# Mutating a minibinder against a Stenotrophomonas RelE/ParE family toxin

The target was a type II toxin-antitoxin system RelE/ParE family toxin from Stenotrophomonas.

Target sequence: MGKKNKASKKGADKVGTAKKSQPVREFAFHGSAQDDLSDLPENIRDRFSVALTAVQHGLEPTIAFRHLHVSKGKSAIELKINGRPAYRVVYTTKRPGKVDVVYAGKKTAQGTDTAMMETVEKRLSNL

Starting binder sequence: MSLKEVIEIIRDGVKNGNVDKESLLKVLRELPEYLLKKKFSKEEKPEFKVARKLLEAYKEYLEKNGGKLSFIEQMFFQAIIRMLERQ

Modelled complex:
């Protein structure tokens, strides 16, 4: 028996190539999120579009954001544009190769937006 | 190529989805430097720096992929046009 083979590390040369440009993520819009994003005021939609494109290409969002902790170990990022009114977009990158947009809209409450969180929880549960 | 021509090529690409791909790619190959030179003689806003990086990455993506502008591409390029117009 030839004992010199069976270094079955055929993928060993892949270690260094992980530094190539990362694949561009695909967007998936859940529920009415795409229509809701399209319906935002032009200047607001522009800022969210640049931020989401940055995320798509593996960069940090260009606007304020915070991490949302959701049940069942799920997580999401909330993009924030403050003002009167204020606006929110919520997405997750949990699925490989995807940016899952689960919410876009005007903030409906001062303080905690329970309606937004219920929508986000529901749409994330389907992932 | 003038800034006006750049804006018009991008605007046509966004609005109609039938722009000459080679003309758009030519603009994208030059746009990051053009944005730097036209945008600010004194300072560069952080959002324009990121937009420039995205345009460079997006050029590579478009060179590998053909077809019409998708929903996200249309929204992104519309934002870029408005950023260029505000200078």
């Amino acid at each position: 028996m030839g004992k010199k083979n069976k270094a079955s590390k055929k993928g060993a040369d892949k270690v260094g190539t992980a530094k190539k440009s990362q694949p561009v993520r695909e967007f998936a819009f859940h529920g009415s999120a795409q229509d809701d994003l399209s319906d935002l005021p032009e200047n607001i939609r522009d800022r969210f579009s640049v931020a989401l494109t940055a995320v798509q290409h593996g960069l940090e969002p260009t606007i304020a954001f915070r991490h949302l902790h959701v049940s069942k170990g799920k997580s999401a990022i909330e993009l924030k544009i403050n003002g009167r009114p204020a606006y929110r977009v919520v997405y997750t990158t949990k699925r490989p190769g995807k940016v899952d947009v689960v919410y876009a809209g005007k903030k409906t409450a001062q303080g905690t937006d329970t309606a937004m969180m219920e929508t986000v929880e529901k749409r994330l549960s389907n992932l | 190529m003038s800034l006006k021509e750049v804006i018009e090529i991008i605007r046509d690409g966004v609005k109609n989805g039938n722009v000459d791909k080679e003309s758009l790619l030519k603009v994208l190959r030059e746009l990051p430097e053009y944005l730097l030179k036209k945008k600010f003689s004194k300072e560069e806003k952080p959002e324009f720096k990121v937009a420039r990086k995205l345009l460079e990455a997006y050029k590579e993506y478009l060179e590998k992929n053909g077809g019409k502008l998708s929903f996200i591409e249309q929204m992104f390029f519309q934002a870029i046009i408005r950023m260029l117009e505000r200078q």

None of these binders was made or assayed, so all structures and binding effects are predictions.

## V50Q and R82Y

In silico, V50Q with R82Y sharply lowered affinity. Binder V50 had packed against target T62, and binder R82 had formed salt bridges with target E42 and D46. The mutant could not be placed reliably on the target. Losing the charge pairing may have hurt, but neither mutation was tried alone. The starting binder remained the template, the best design so far and the basis for the next.

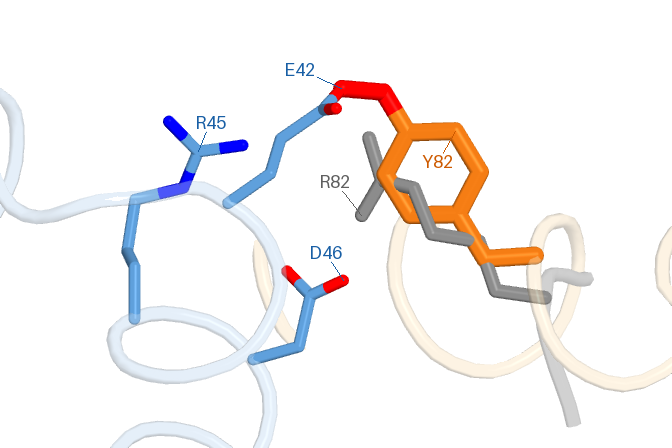
R82Y, with the old side chain in gray, the new one in orange, and target E42, R45 and D46 in blue. Here and below, any dashes link polar atoms that lie close in one sampled model; only those that persist from model to model count as bonds in the text.

## L54G

The takeaway for L54G was that predicted binding deteriorated. On binder helix 3, leucine had nestled against target T53, A54 and H57. Glycine only grazed H57, and the binder shifted, suggesting that leucine's bulk helped seat the helix. The template kept L54.

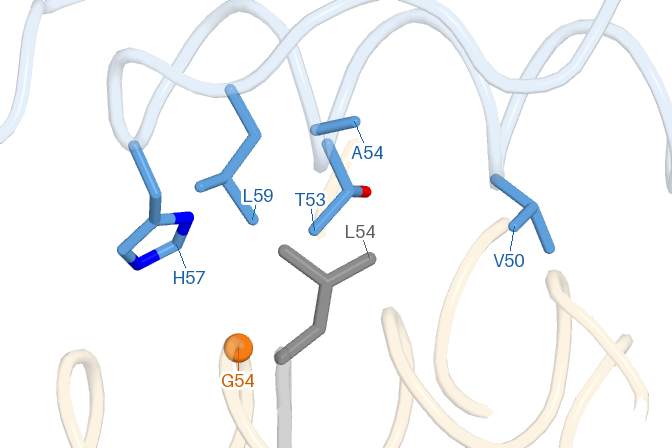
L54G beside target T53, A54 and H57.

## A57V and I72M

With A57V and I72M, the binder was predicted to grip the target better. Binder position 57 touched target H57 either way. On helix 4, methionine kept isoleucine's contacts with target F27 and F29 and also reached S49 and L52, while binder M75 let go of target S49. The longer, flexible chain may have fitted better, though the credit could not be divided. Both mutations entered the template.

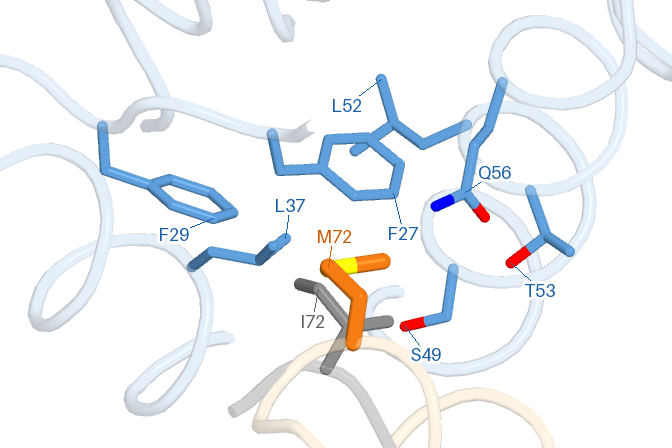
I72M among target F27, F29, S49 and L52.

## P46K

When P46K was introduced, computed binding improved. Neither residue held a steady target contact in this comparison, so the contacts did not explain the gain. One possibility is that replacing proline relieved a backbone constraint in helix 3. K46 was carried forward.

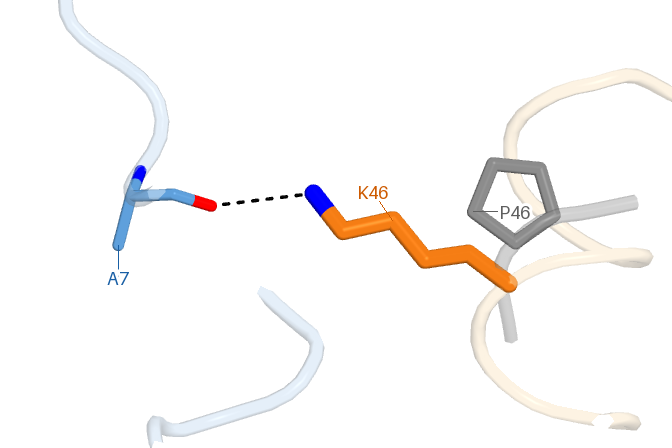
P46K shown with target A7.

## F71L and F76M

In silico, F71L with F76M greatly reduced affinity, and both were discarded. Binder F71 had lain against target F29, Q34 and S38, whereas leucine reached only Q34. Binder F76 had covered target V50 and T53, whereas methionine kept only T53. The broad aromatic rings on helix 4 apparently spanned surface that their replacements could not.

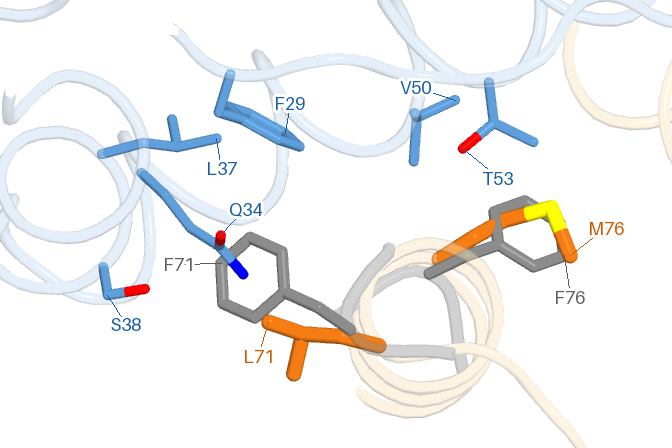
F71L and F76M facing target F29, Q34, S38, V50 and T53.

## F76L

For F76L, the takeaway was weaker predicted binding. Leucine still met target V50 and T53, so no lost partner accounted for the drop. The larger, flatter ring may have packed more fully against them. F76 stayed.

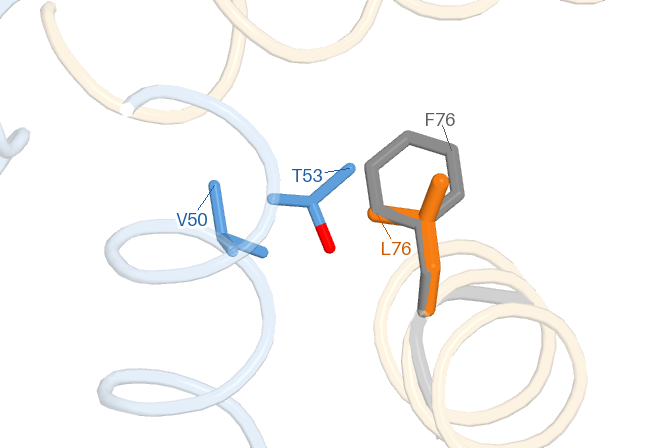
F76L next to target V50 and T53.

## M72G

With M72G, the binder's modelled grip worsened. Methionine had settled among target F27, F29, S49 and L52, but glycine merely brushed target F27 and T53. Removing the side chain probably left this mostly hydrophobic patch unfilled, and the template kept M72.

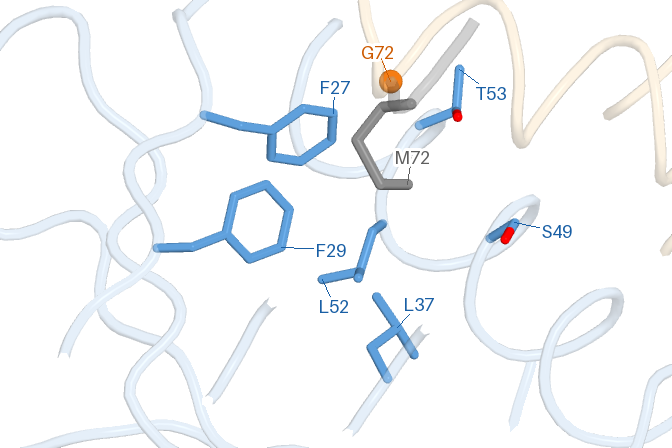
M72G near target F27, F29, S49, L52 and T53.

## E47S and A79L

When E47S and A79L were introduced, predicted binding weakened severely. Serine gave up binder E47's salt bridge with target R47. Leucine added target V50 to alanine's contact with target D46, but binder F76 came away from target V50 and T53. Lost charge pairing, crowding or both could have been responsible. Neither mutation was kept.

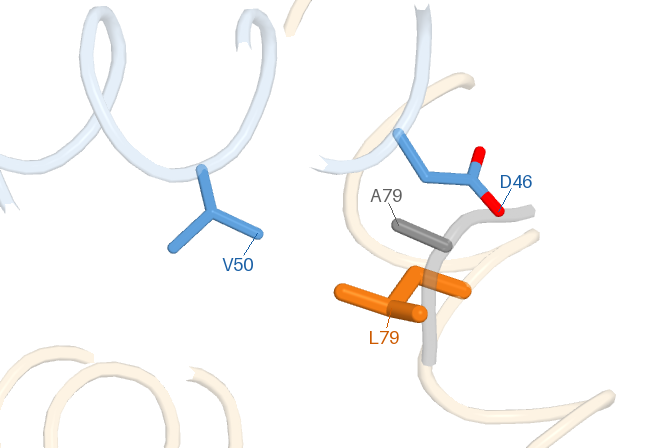
A79L beside target D46 and V50.

## F71M

In silico, F71M lowered affinity and was set aside. Methionine preserved the packing against target F29 and Q34 but lost S38. Hydrophobic character alone seemed insufficient here, perhaps because a rigid ring covered the surface better.

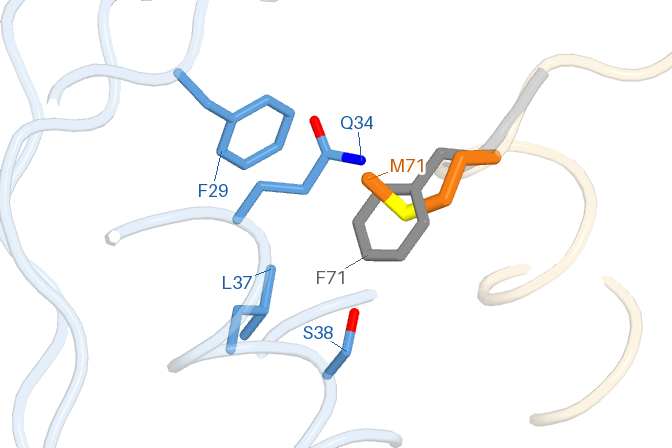
F71M with target F29, Q34 and S38.

## K53V, M75S and A79K

The takeaway for K53V, M75S and A79K was that computed binding deteriorated. Binder position 53 still touched target L59. Serine traded methionine's packing against target R45 for hydrogen bonds to target D46 and S49. Binder K79 extended beyond target D46 to R47 and V50, while binder L54 lost target T53 and A54. The new contacts may have come at the cost of established packing, though no single mutation could be blamed. The template was unchanged.

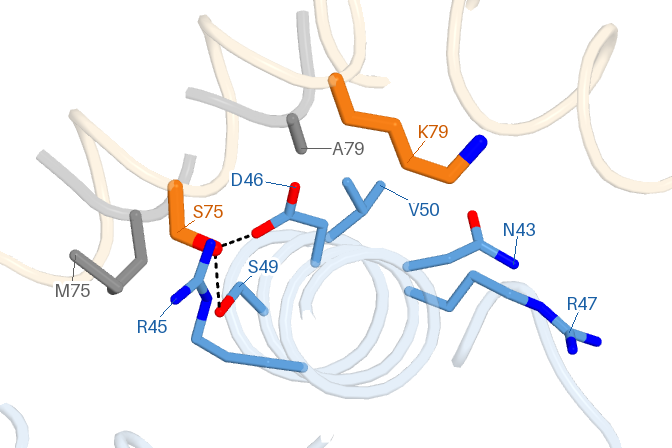
A79K and M75S among target R45, D46, R47, S49 and V50.

## Y58K

With Y58K, the binder was expected to hold the target more tightly. In the template, this helix 3 tyrosine had only skimmed target T53. Lysine formed hydrogen bonds to target Q56 and H57 and packed against H57. Its flexible chain and terminal amine probably suited these polar partners better. K58 joined the template.

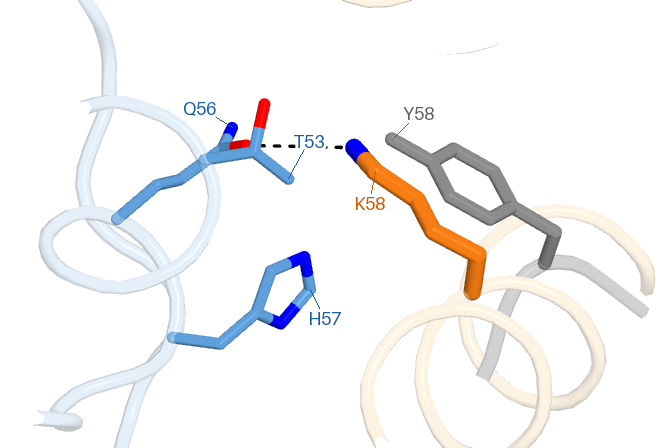
Y58K near target T53, Q56 and H57.

## E47I

Introducing E47I made predicted binding much weaker. In this template, the glutamate had lightly touched target R47, V50 and T62, while isoleucine brushed only V50. Binder K58 also lost its hydrogen bond to target H57, and binder Y61 left target V24. A negative charge near target R47 may have mattered even without a steady salt bridge. E47 was retained.

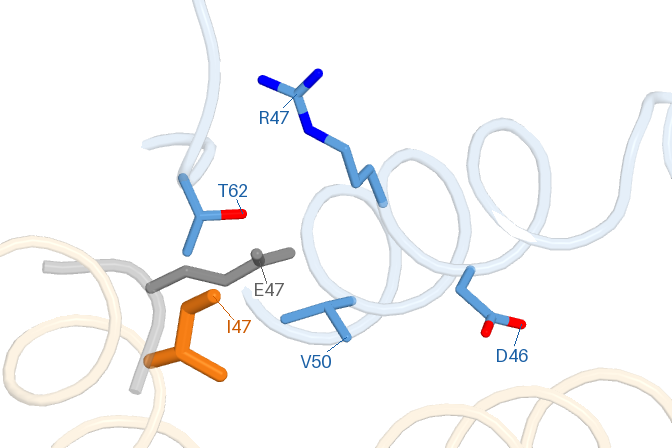
E47I with target R47, V50 and T62.

## M75L

In silico, M75L left affinity about the same. Leucine maintained methionine's packing against target R45 and added target L37, without evident benefit. These similarly sized hydrophobic residues seemed interchangeable, and the template kept M75.

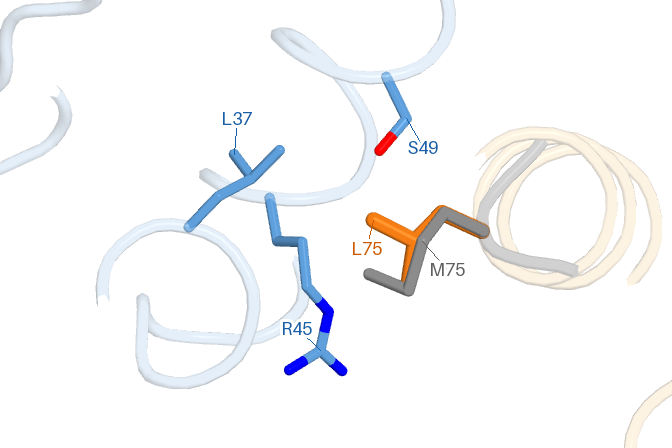
M75L beside target L37, R45 and S49.

## V50T, R52A and E56K

For V50T, R52A and E56K, the takeaway was improved predicted binding. Threonine, similar to valine in shape but more polar, still rested on target T62. Binder positions 52 and 56 had no lasting target contact before or after. The contacts left the gain unexplained, and these helix 3 mutations entered the template together.

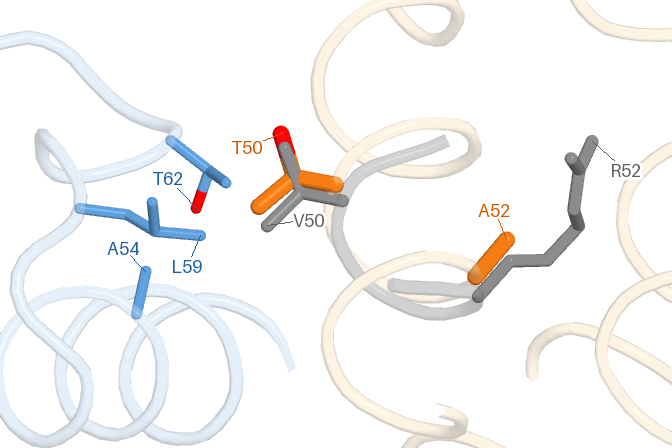
V50T and R52A shown with target A54, L59 and T62.

## M72I

With M72I, the binder gripped the target less well in the model. Restoring isoleucine kept target F27 and F29 but surrendered S49 and L52, and some helix 3 contacts slipped too. This reversal isolated position 72, supporting the idea that methionine's reach was useful in itself. M72 stayed.

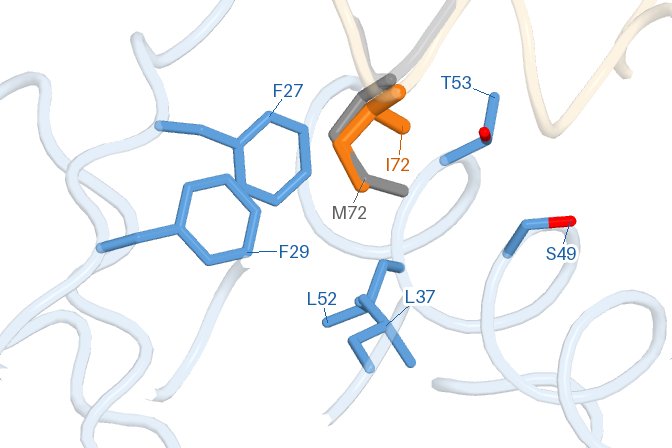
M72I among target F27, F29, S49 and L52.

## Y61Q

When Y61Q was introduced, computed binding weakened. Tyrosine had packed against target V24, whereas glutamine made only glancing contact with target V24 and H57. A polar amide was probably a poorer partner for valine than an aromatic ring. The template kept Y61.

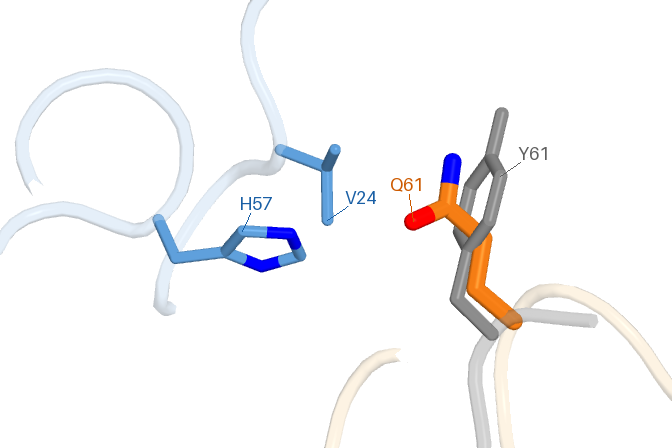
Y61Q next to target V24 and H57.

## M75L on the updated template

In silico, M75L again made little difference to affinity and was not adopted. As before, leucine touched target L37 as well as R45, showing that an extra contact need not improve a prediction.

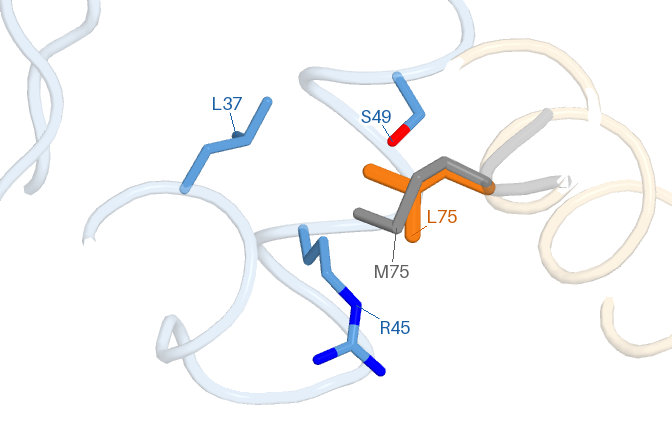
M75L with target L37, R45 and S49.

## E47W, F71L and A79L

The takeaway for E47W, F71L and A79L was a steep fall in predicted binding. Tryptophan packed against target V50 and T62 but removed the negative charge near target R47. Binder L71 lost target F29. Binder L79 again added target V50, while binder R82 lost its packing against target D46. Any of these changes could have contributed, and all were discarded.

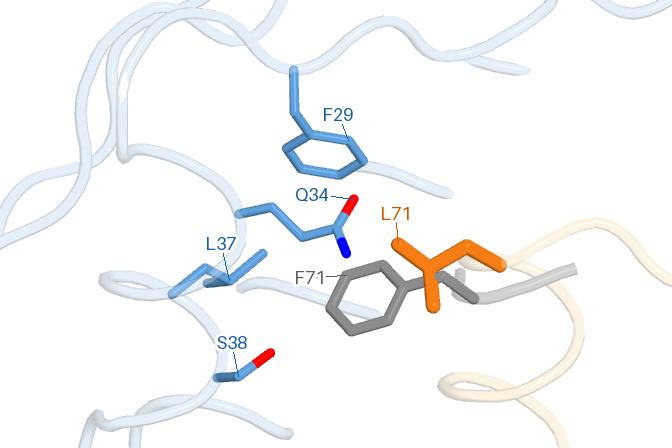
F71L facing target F29, Q34, L37 and S38.

## E47D

With E47D, the binder's predicted grip loosened. Aspartate kept the charge but lost glutamate's light contacts with target R47 and V50. The template's salt bridge from binder K46 to target E60 also disappeared, as did binder L54's contact with target H57. Length therefore seemed to matter alongside charge, and E47 stayed.

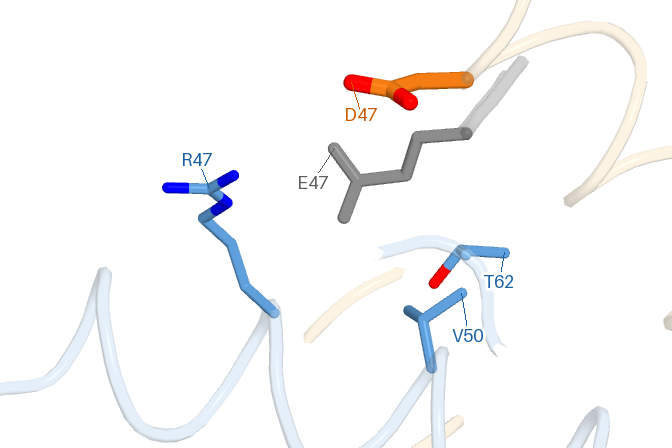
E47D near target R47, V50 and T62.

## The resulting design

The best design carried P46K, V50T, R52A, E56K, A57V, Y58K and I72M. It was predicted to bind far better than the starting binder, with a confidently modelled interface.

Final sequence: MSLKEVIEIIRDGVKNGNVDKESLLKVLRELPEYLLKKKFSKEEKKEFKTAAKLLKVKKEYLEKNGGKLSFMEQMFFQAIIRMLERQ

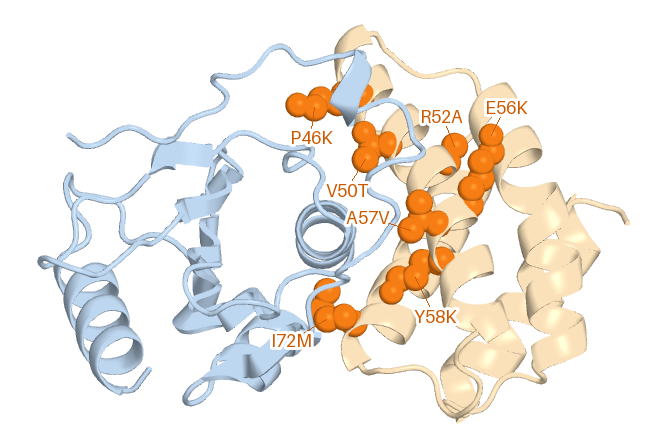
The whole final complex, with the target in pale blue, the binder in pale orange and the mutated side chains as orange spheres.

## What this target wants from a binder

On binder helix 4, the predictions favored aromatic rings at 71 and 76, facing target F29 and Q34 and target V50 and T53, respectively. Position 72 did best with a long hydrophobic chain reaching target F27, F29, S49 and L52, while 75 accepted methionine or leucine. Small A79 and positive R82 faced the acidic patch at target E42 and D46, although their replacements were tried only in combinations.

On binder helix 3, the predictions favored leucine at 54 against target T53, A54 and H57, lysine at 58 hydrogen bonding to target Q56 and H57, and tyrosine at 61 against target V24. They also preferred complementary charges, with glutamate at 47 near target R47 and lysine at 46, which ultimately paired with target E60.

They argued against glycine at binder positions 54 and 72, removing the rings at 61, 71 or 76, and shortening or neutralizing E47. More tentatively, they discouraged enlarging A79 or giving up the charge of R82.